Q: Which surface of the target does the binder cover? The target is UPF0235 protein GX563_11115 from Candidatus Bathyarchaeota, and the binder is a nanobody, numbered sequentially rather than by an antibody scheme.

Target: MSIKETNSGVILSIFVKPNSAKFRIELDGDELVVYATEEPERGKVNKEIIKELTKLFHAPVDLVSGSTSKEKKLFIQGVGVQEVQRLLQK

Starting binder: DVQLVESGGGLVQPGGSLRLSCAASESILGLDYLAWYRQGPGEQRELVAVIFSDGTTNYADSVKGRFTISRDNAKNMVYLLMSNLRPEDTAVYYCNRGATAPWGQGTQVTVSS

The two are predicted to dock like this:
């Protein structure tokens, strides 16, 4: 699934759409889509996603796979699945 | 704080192999997220591989199939086995328990062209 619990946090599996007018996150069924505003070059999108998710979850975020792919996995430290699901519903 | 000290870097030819070691100052048994990062010349630090306490691993796209991360909780060690090395793997490699933890000195890997 797009949200996996670990002993110390959560792994999010996302699909990224760059060059969007506004940063936003949609949960479409089981798929988590992140619309980023930056251009898909030189890690600009990755920096934006890490920054915005750090703000959303009030927790450290690390990109753990997919640095050059639209399909990415991020680790959100120190949060649980239920808290993540609650914050994404907004 | 757990201190992590990297070693095992060196000069290697393209196609070669190298194993990096990360020695922890305290037990890593209770640590979940343990990872290797790297920073190439003029580049930002990037995650290379991660291993969780349940043995789950994730790899950067650029190293999948070539690098293997492992942990030895009894010896308080994390390893990165690098195979089929390329010039673009040239970087300082760091072991850490998350991006917000203090960084060590790293270990230099140079893949000669």
């Amino acid at each position: 699934m797009s949200i996996k619990e670990t002993n110390s946090g959560v792994i999010l599996s996302i699909f990224v759409k760059p060059n969007s007018a506004k940063f936003r996150i949609e949960l479409d069924g089981d798929e988590l889509v992140v619309y980023a505003t930056e251009e898909p070059e030189r890690g600009k999108v990755n920096k934006e996603i890490i920054k915005e998710l750090t703000k959303l979850f009030h927790a450290p975020v690390d990109l753990v796979s997919g640095s050059t792919s639209k399909e990415k996995k991020l680790f959100i430290q120190g949060v649980g699945v239920q808290e993540v699901q609650r914050l994404l519903q907004k | 704080d757990v201190q992590l000290v990297e070693s095992g870097g060196g000069l290697v030819q393209p196609g070669g192999s190298l194993r990096l070691s990360c020695a922890a100052s305290e037990s890593i048994l209770g640590l979940d997220y343990l990872a290797w990062y790297r920073q190439g010349p003029g580049e930002q630090r990037e995650l290379v591989a991660v291993i969780f306490s349940d043995g789950t691993t994730n790899y950067a796209d650029s190293v999948k199939g070539r690098f293997t991360i492992s942990r030895d909780n009894a010896k308080n060690m994390v390893y990165l086995l690098m195979s089929n090395l390329r010039p673009e793997d040239t970087a300082v490699y760091y072991c850490n328990r998350g991006a917000t933890a203090p960084w060590g000195q790293g270990t230099q890997v140079t893949v000669s062209s």

A: It covers target strands bearing Ile11, Asp62, Val64 and Phe75, along with adjoining loops, including the one at Asn7 and Ser8. Every structure and outcome here is computed, not measured.

Q: The first round pairs Asn58Glu in the binder's CDR2 with Ala99Pro in CDR3. Asn58 rests on target Val64, while Ala99 grazes target Asp62. Is the variant worth synthesizing for tighter binding?

A: Likely yes: it is predicted to bind better and becomes the parent, the design that further mutations build on. Glu58 keeps the Val64 contact and forms a salt bridge with target Lys73. Pro99 sits against target Pro60 and Asp62, and binder Arg97 gains a backbone hydrogen bond to target Gln77. Charge pairing and a stiffer loop may both help, but their effects cannot be separated.

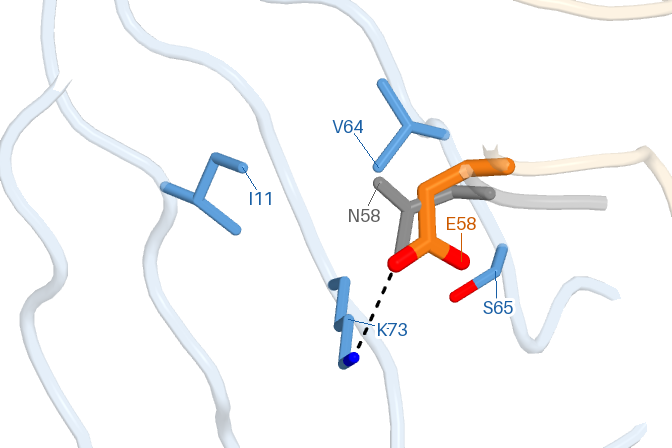
Asn58Glu near target Val64 and Lys73, with the old side chain gray, the new one orange and target residues blue. Dashes in these pictures mark polar contacts in a single prediction; some don't hold up in repeat predictions, and the text doesn't count them.

Q: Would Glu58Gly with Pro99Tyr, replacing the partners of target Lys73 and Pro60, bind any differently from the parent?

A: Yes, far more weakly in the prediction, with no reliable placement on the target. Glycine cannot form the salt bridge, and tyrosine trades proline's rigidity for bulk; either could be responsible.

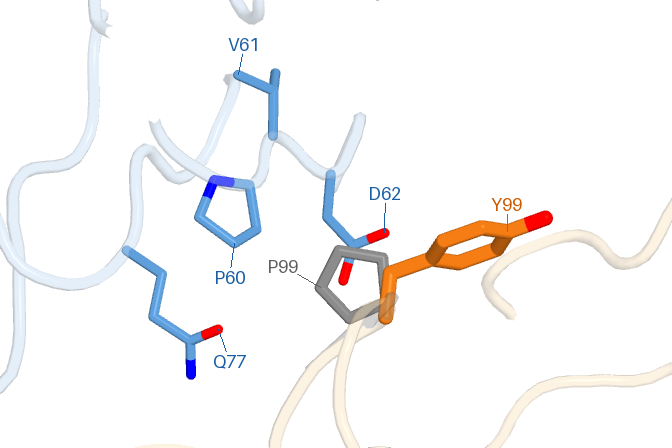
Pro99Tyr overlaid on the parent's pose, near target Pro60 and Asp62.

Q: Asp32 in CDR1 hydrogen-bonds to target Thr6 and Ser8 and lies against Asn7. Does Asp32Asn reduce the binder's hold?

A: Yes, the predicted hold drops sharply, and the binding arrangement becomes uncertain. Asparagine has nearly the same shape, which suggests that this site needs the charged carboxylate and its two accepting oxygens.

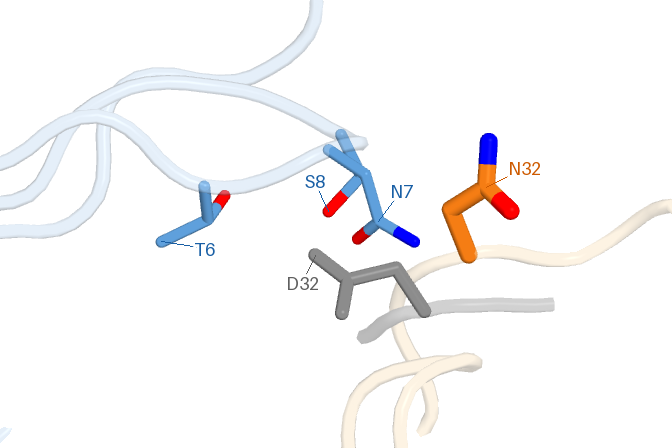
Asp32Asn beside target Thr6, Asn7 and Ser8.

Q: Tyr33 in CDR1 hydrogen-bonds to target Asp62 and touches Val64 and Phe75; binder Pro99 also meets Asp62. Does Tyr33Phe with Pro99Ala make a stronger binder?

A: No, it is expected to be much weaker, and its position is unresolved. Losing the hydroxyl that reaches Asp62 is a plausible cause, although this round also removes the proline.

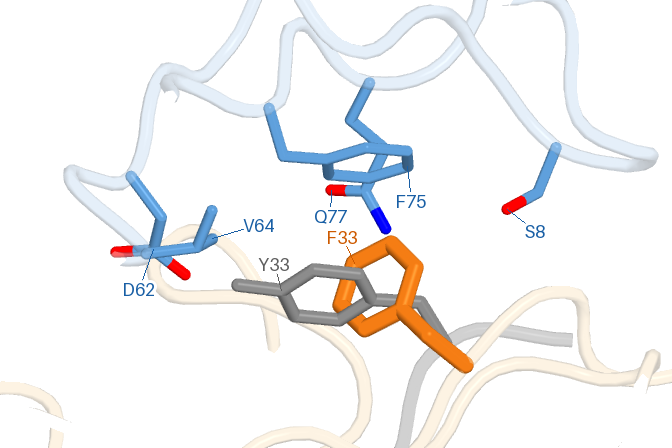
Tyr33Phe overlaid on the parent's pose, near target Asp62, Val64 and Phe75.

Q: Asp32Arg replaces the binder's carboxylate at target Thr6 and Ser8. Is it worth making?

A: No, it is predicted to bind far worse, with no dependable pose. Arginine reverses the charge and is probably too long for these close hydrogen bonds.

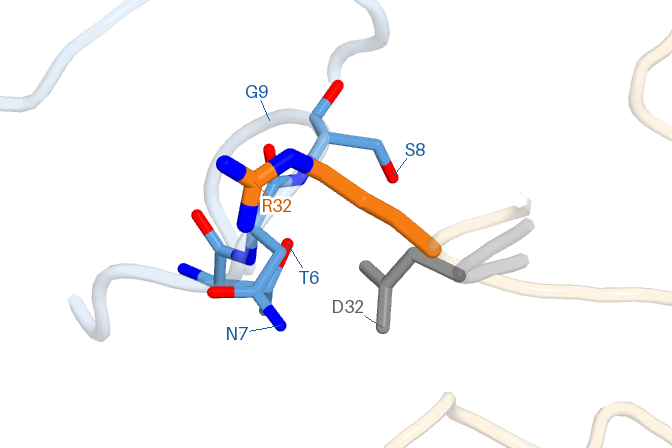
Asp32Arg overlaid on the parent's pose, near target Thr6, Asn7 and Ser8.

Q: Asp32Gln alters that same contact, and comes with Gly98Glu in CDR3, where glycine just brushes target Asp62 and Gln77. Would the pair change binding?

A: Yes, computed binding is much weaker, and the new contacts cannot be trusted. Glutamine is neutral and longer than aspartate, while Glu98 could repel Asp62. Either or both may hurt.

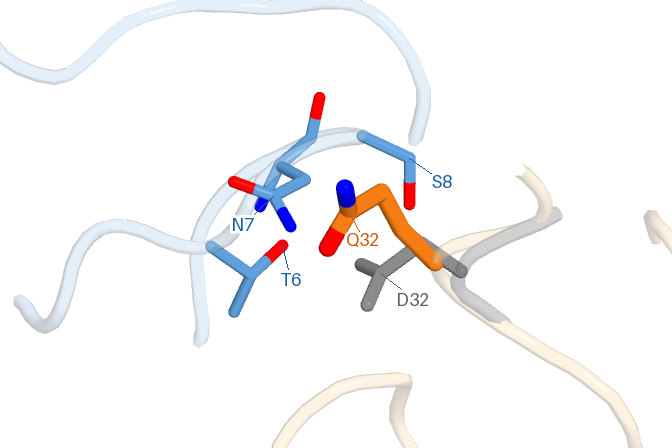
Asp32Gln overlaid on the parent's pose, near target Thr6, Asn7 and Ser8.

Q: Does Tyr33Trp, enlarging the binder's ring against target Asp62, Val64 and Phe75, loosen the hold?

A: Yes, the modelled hold is greatly reduced, and no clear pose emerges. The indole lacks tyrosine's hydroxyl and may not fit the same space.

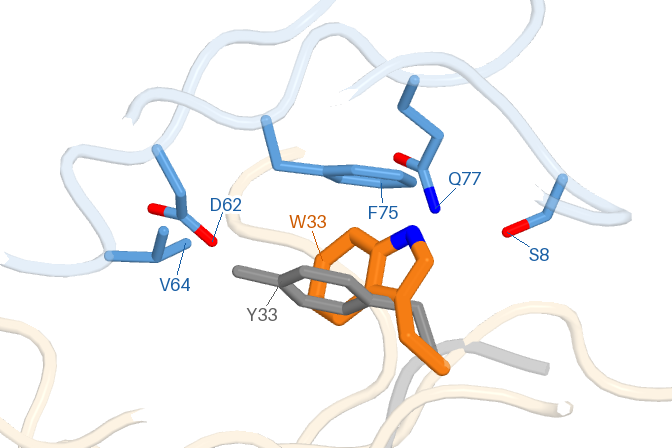
Tyr33Trp overlaid on the parent's pose, near target Asp62, Val64 and Phe75.

Q: Tyr33Ser puts a small hydroxyl-bearing residue in place of that partner of target Asp62. Is this a stronger binder?

A: No, it is predicted to be far weaker and cannot be placed reliably. Serine is probably too short to reach Asp62, and it has no ring to cover target Val64 and Phe75.

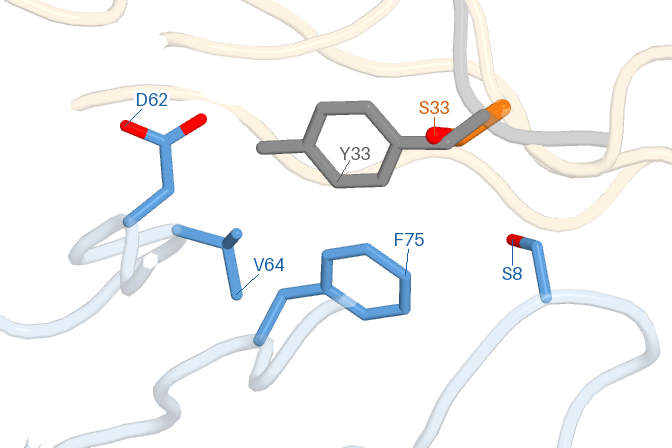
Tyr33Ser overlaid on the parent's pose, near target Asp62, Val64 and Phe75.

Q: Phe52 in CDR2 lies on target Thr6, Ile11 and Phe75. Is Phe52Leu worth synthesizing?

A: No, it is expected to bind worse. Leu52 touches target Lys4, Thr6 and Ile11 but misses Phe75. Binder Asp32 also loses its hydrogen bonds to Thr6 and Ser8, and a new salt bridge from binder Asp54 to Lys4 apparently cannot compensate.

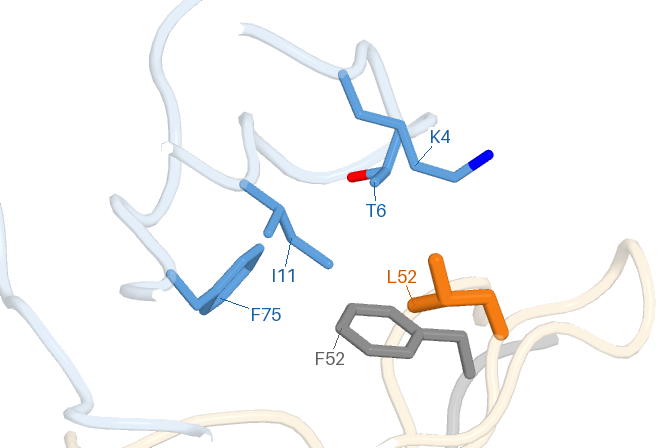
Phe52Leu among target Lys4, Thr6, Ile11 and Phe75.

Q: Would Phe52Trp, on that same patch of target Thr6, Ile11 and Phe75, bind any differently?

A: Yes, more strongly by prediction, and it becomes the parent. Trp52 keeps those contacts and also reaches target Val64, so the broader ring probably covers the hydrophobic patch more fully.

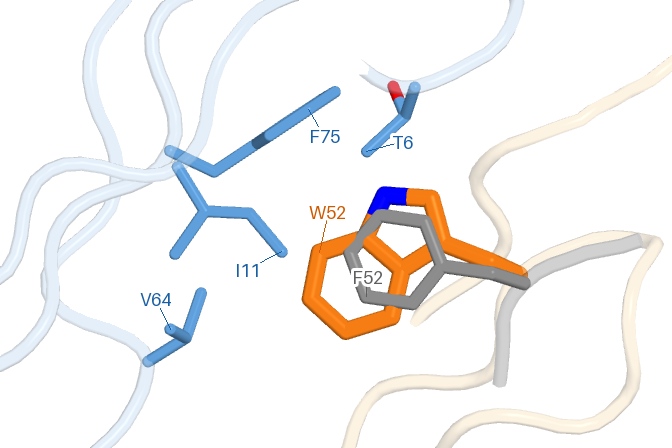
Phe52Trp among target Thr6, Ile11, Val64 and Phe75.

Q: In this parent, Tyr33 still hydrogen-bonds to target Asp62. Does Tyr33Phe alone reduce the hold?

A: Yes, the predicted hold falls steeply, leaving the pose in doubt. Only the hydroxyl is removed this time, which points to its bond with Asp62 as a key anchor.

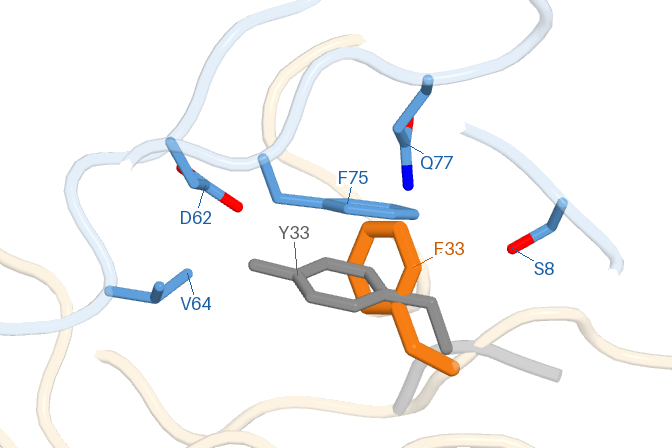
Tyr33Phe overlaid on the parent's pose, near target Asp62, Val64 and Phe75.

Q: Ser53 in CDR2 hydrogen-bonds to target Asn7. Is the Ser53Val variant a stronger binder?

A: No, it is computed to be much weaker, without a convincing bound arrangement. Valine's side chain cannot make that bond, and its branching may crowd the polar loop.

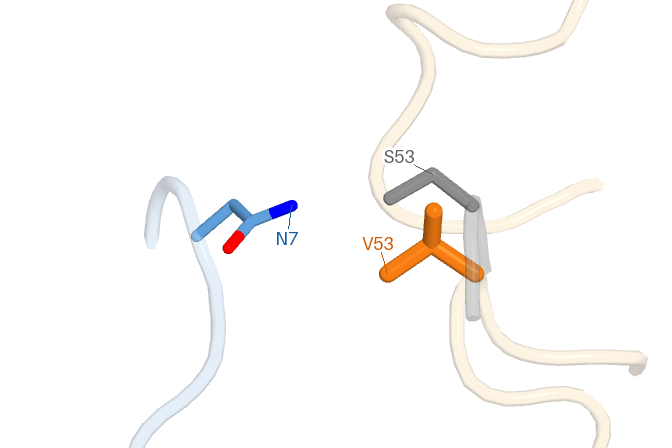
Ser53Val beside target Asn7.

Q: Thr100 in CDR3 leans on target Pro60. Is Thr100Ile worth making for tighter binding?

A: Probably not; predicted binding is about the same, so the parent keeps threonine. Isoleucine also rests on Pro60, and its extra hydrophobicity seems to add little.

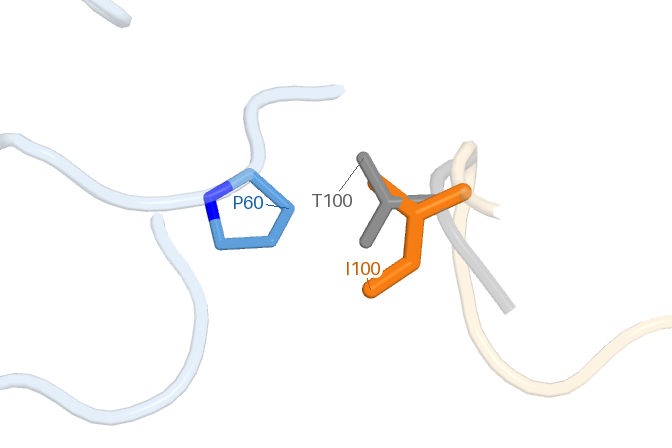
Thr100Ile beside target Pro60.

Q: Binder Glu58 touches target Val64 and Ser65 and pairs with Lys73, while binder Thr100 meets Pro60. Would Glu58Val with Thr100Tyr change binding?

A: Yes, modelled binding is far weaker. Val58 touches the same residues without the salt bridge, and Tyr100 stays on Pro60. Binder Thr56 gains a hydrogen bond to target Lys4, but binder Leu47 and Trp52 lose contact with target Asp62 and Val64 respectively, and binder Asp61 loses its bond to the target's Gly66 backbone. The missing charge pair is a likely cause, though tyrosine may contribute.

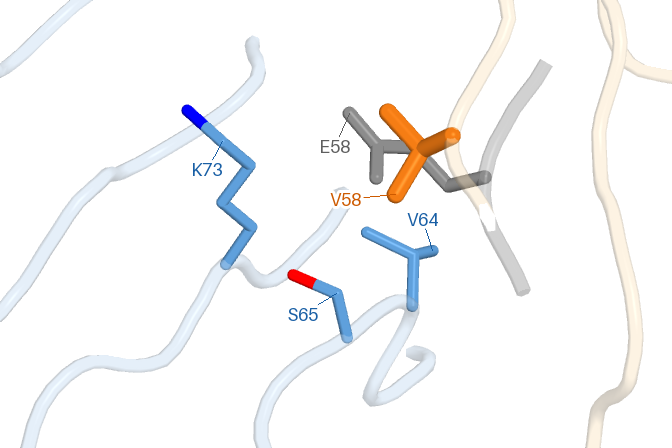
Glu58Val near target Val64, Ser65 and Lys73.

Q: Val50 in CDR2 sits against target Val64. Does Val50Ala weaken the hold?

A: No, the predicted hold becomes firmer, and this variant becomes the parent. Ala50 hardly reaches Val64, while binder Thr56 regains the hydrogen bond to target Lys4 that it has in the starting design. These contacts do not clearly explain the gain; perhaps alanine leaves its neighbours more room.

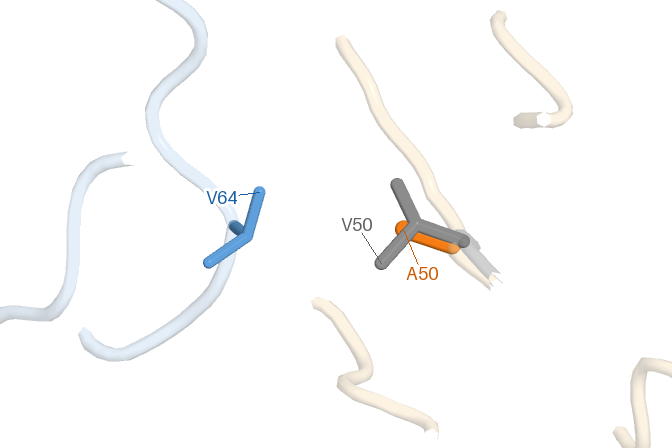
Val50Ala beside target Val64.

Q: Binder Asp32 now bonds to target Thr6 and Ser8 and to the backbone of Asn7 and Ser8. Does Asp32Arg make this parent a stronger binder?

A: No, it is again predicted to be far weaker, with no trustworthy placement. The gains elsewhere apparently cannot replace that hydrogen-bond network.

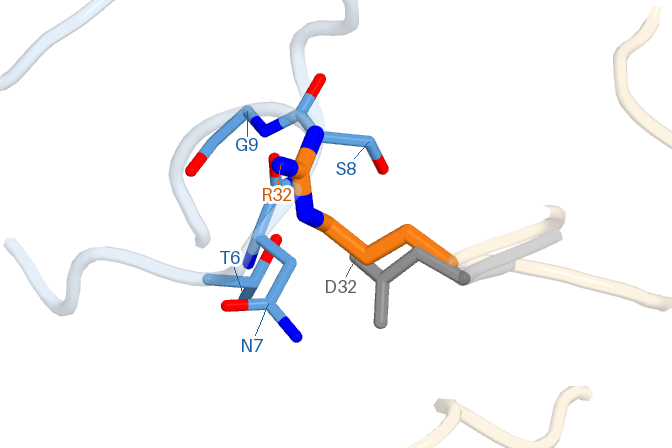
Asp32Arg overlaid on the parent's pose, near target Thr6, Asn7 and Ser8.

Q: Which design comes out best overall?

A: The one carrying Val50Ala, Phe52Trp, Asn58Glu and Ala99Pro. It is predicted to bind far better than the start, with a confidently modelled interface.

Final binder: DVQLVESGGGLVQPGGSLRLSCAASESILGLDYLAWYRQGPGEQRELVAAIWSDGTTEYADSVKGRFTISRDNAKNMVYLLMSNLRPEDTAVYYCNRGPTAPWGQGTQVTVSS

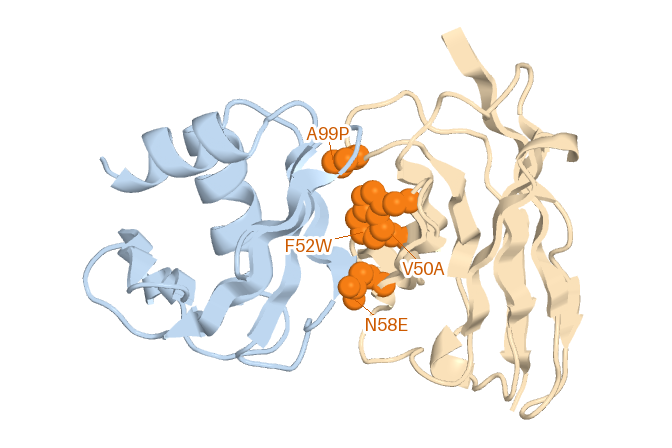
The final complex, with the target pale blue, the binder pale orange and side chains that differ from the start as orange spheres.

Q: What does this target want from a binder?

A: The predictions favor precise polar partners: binder Asp32 and Ser53 for the target stretch from Thr6 to Ser8, and binder Tyr33 for target Asp62. They favor a broad aromatic, Trp52, over target Ile11, Val64 and Phe75, with a small Ala50 nearby. Binder Glu58, facing target Lys73, and Pro99, against target Pro60, are supported as a pair, while binder position 100 accepts threonine or isoleucine. They argue against shrinking the binder's ring at 52, putting valine at 53, making even conservative swaps at 32 or 33 and, less certainly, removing the charge at 58.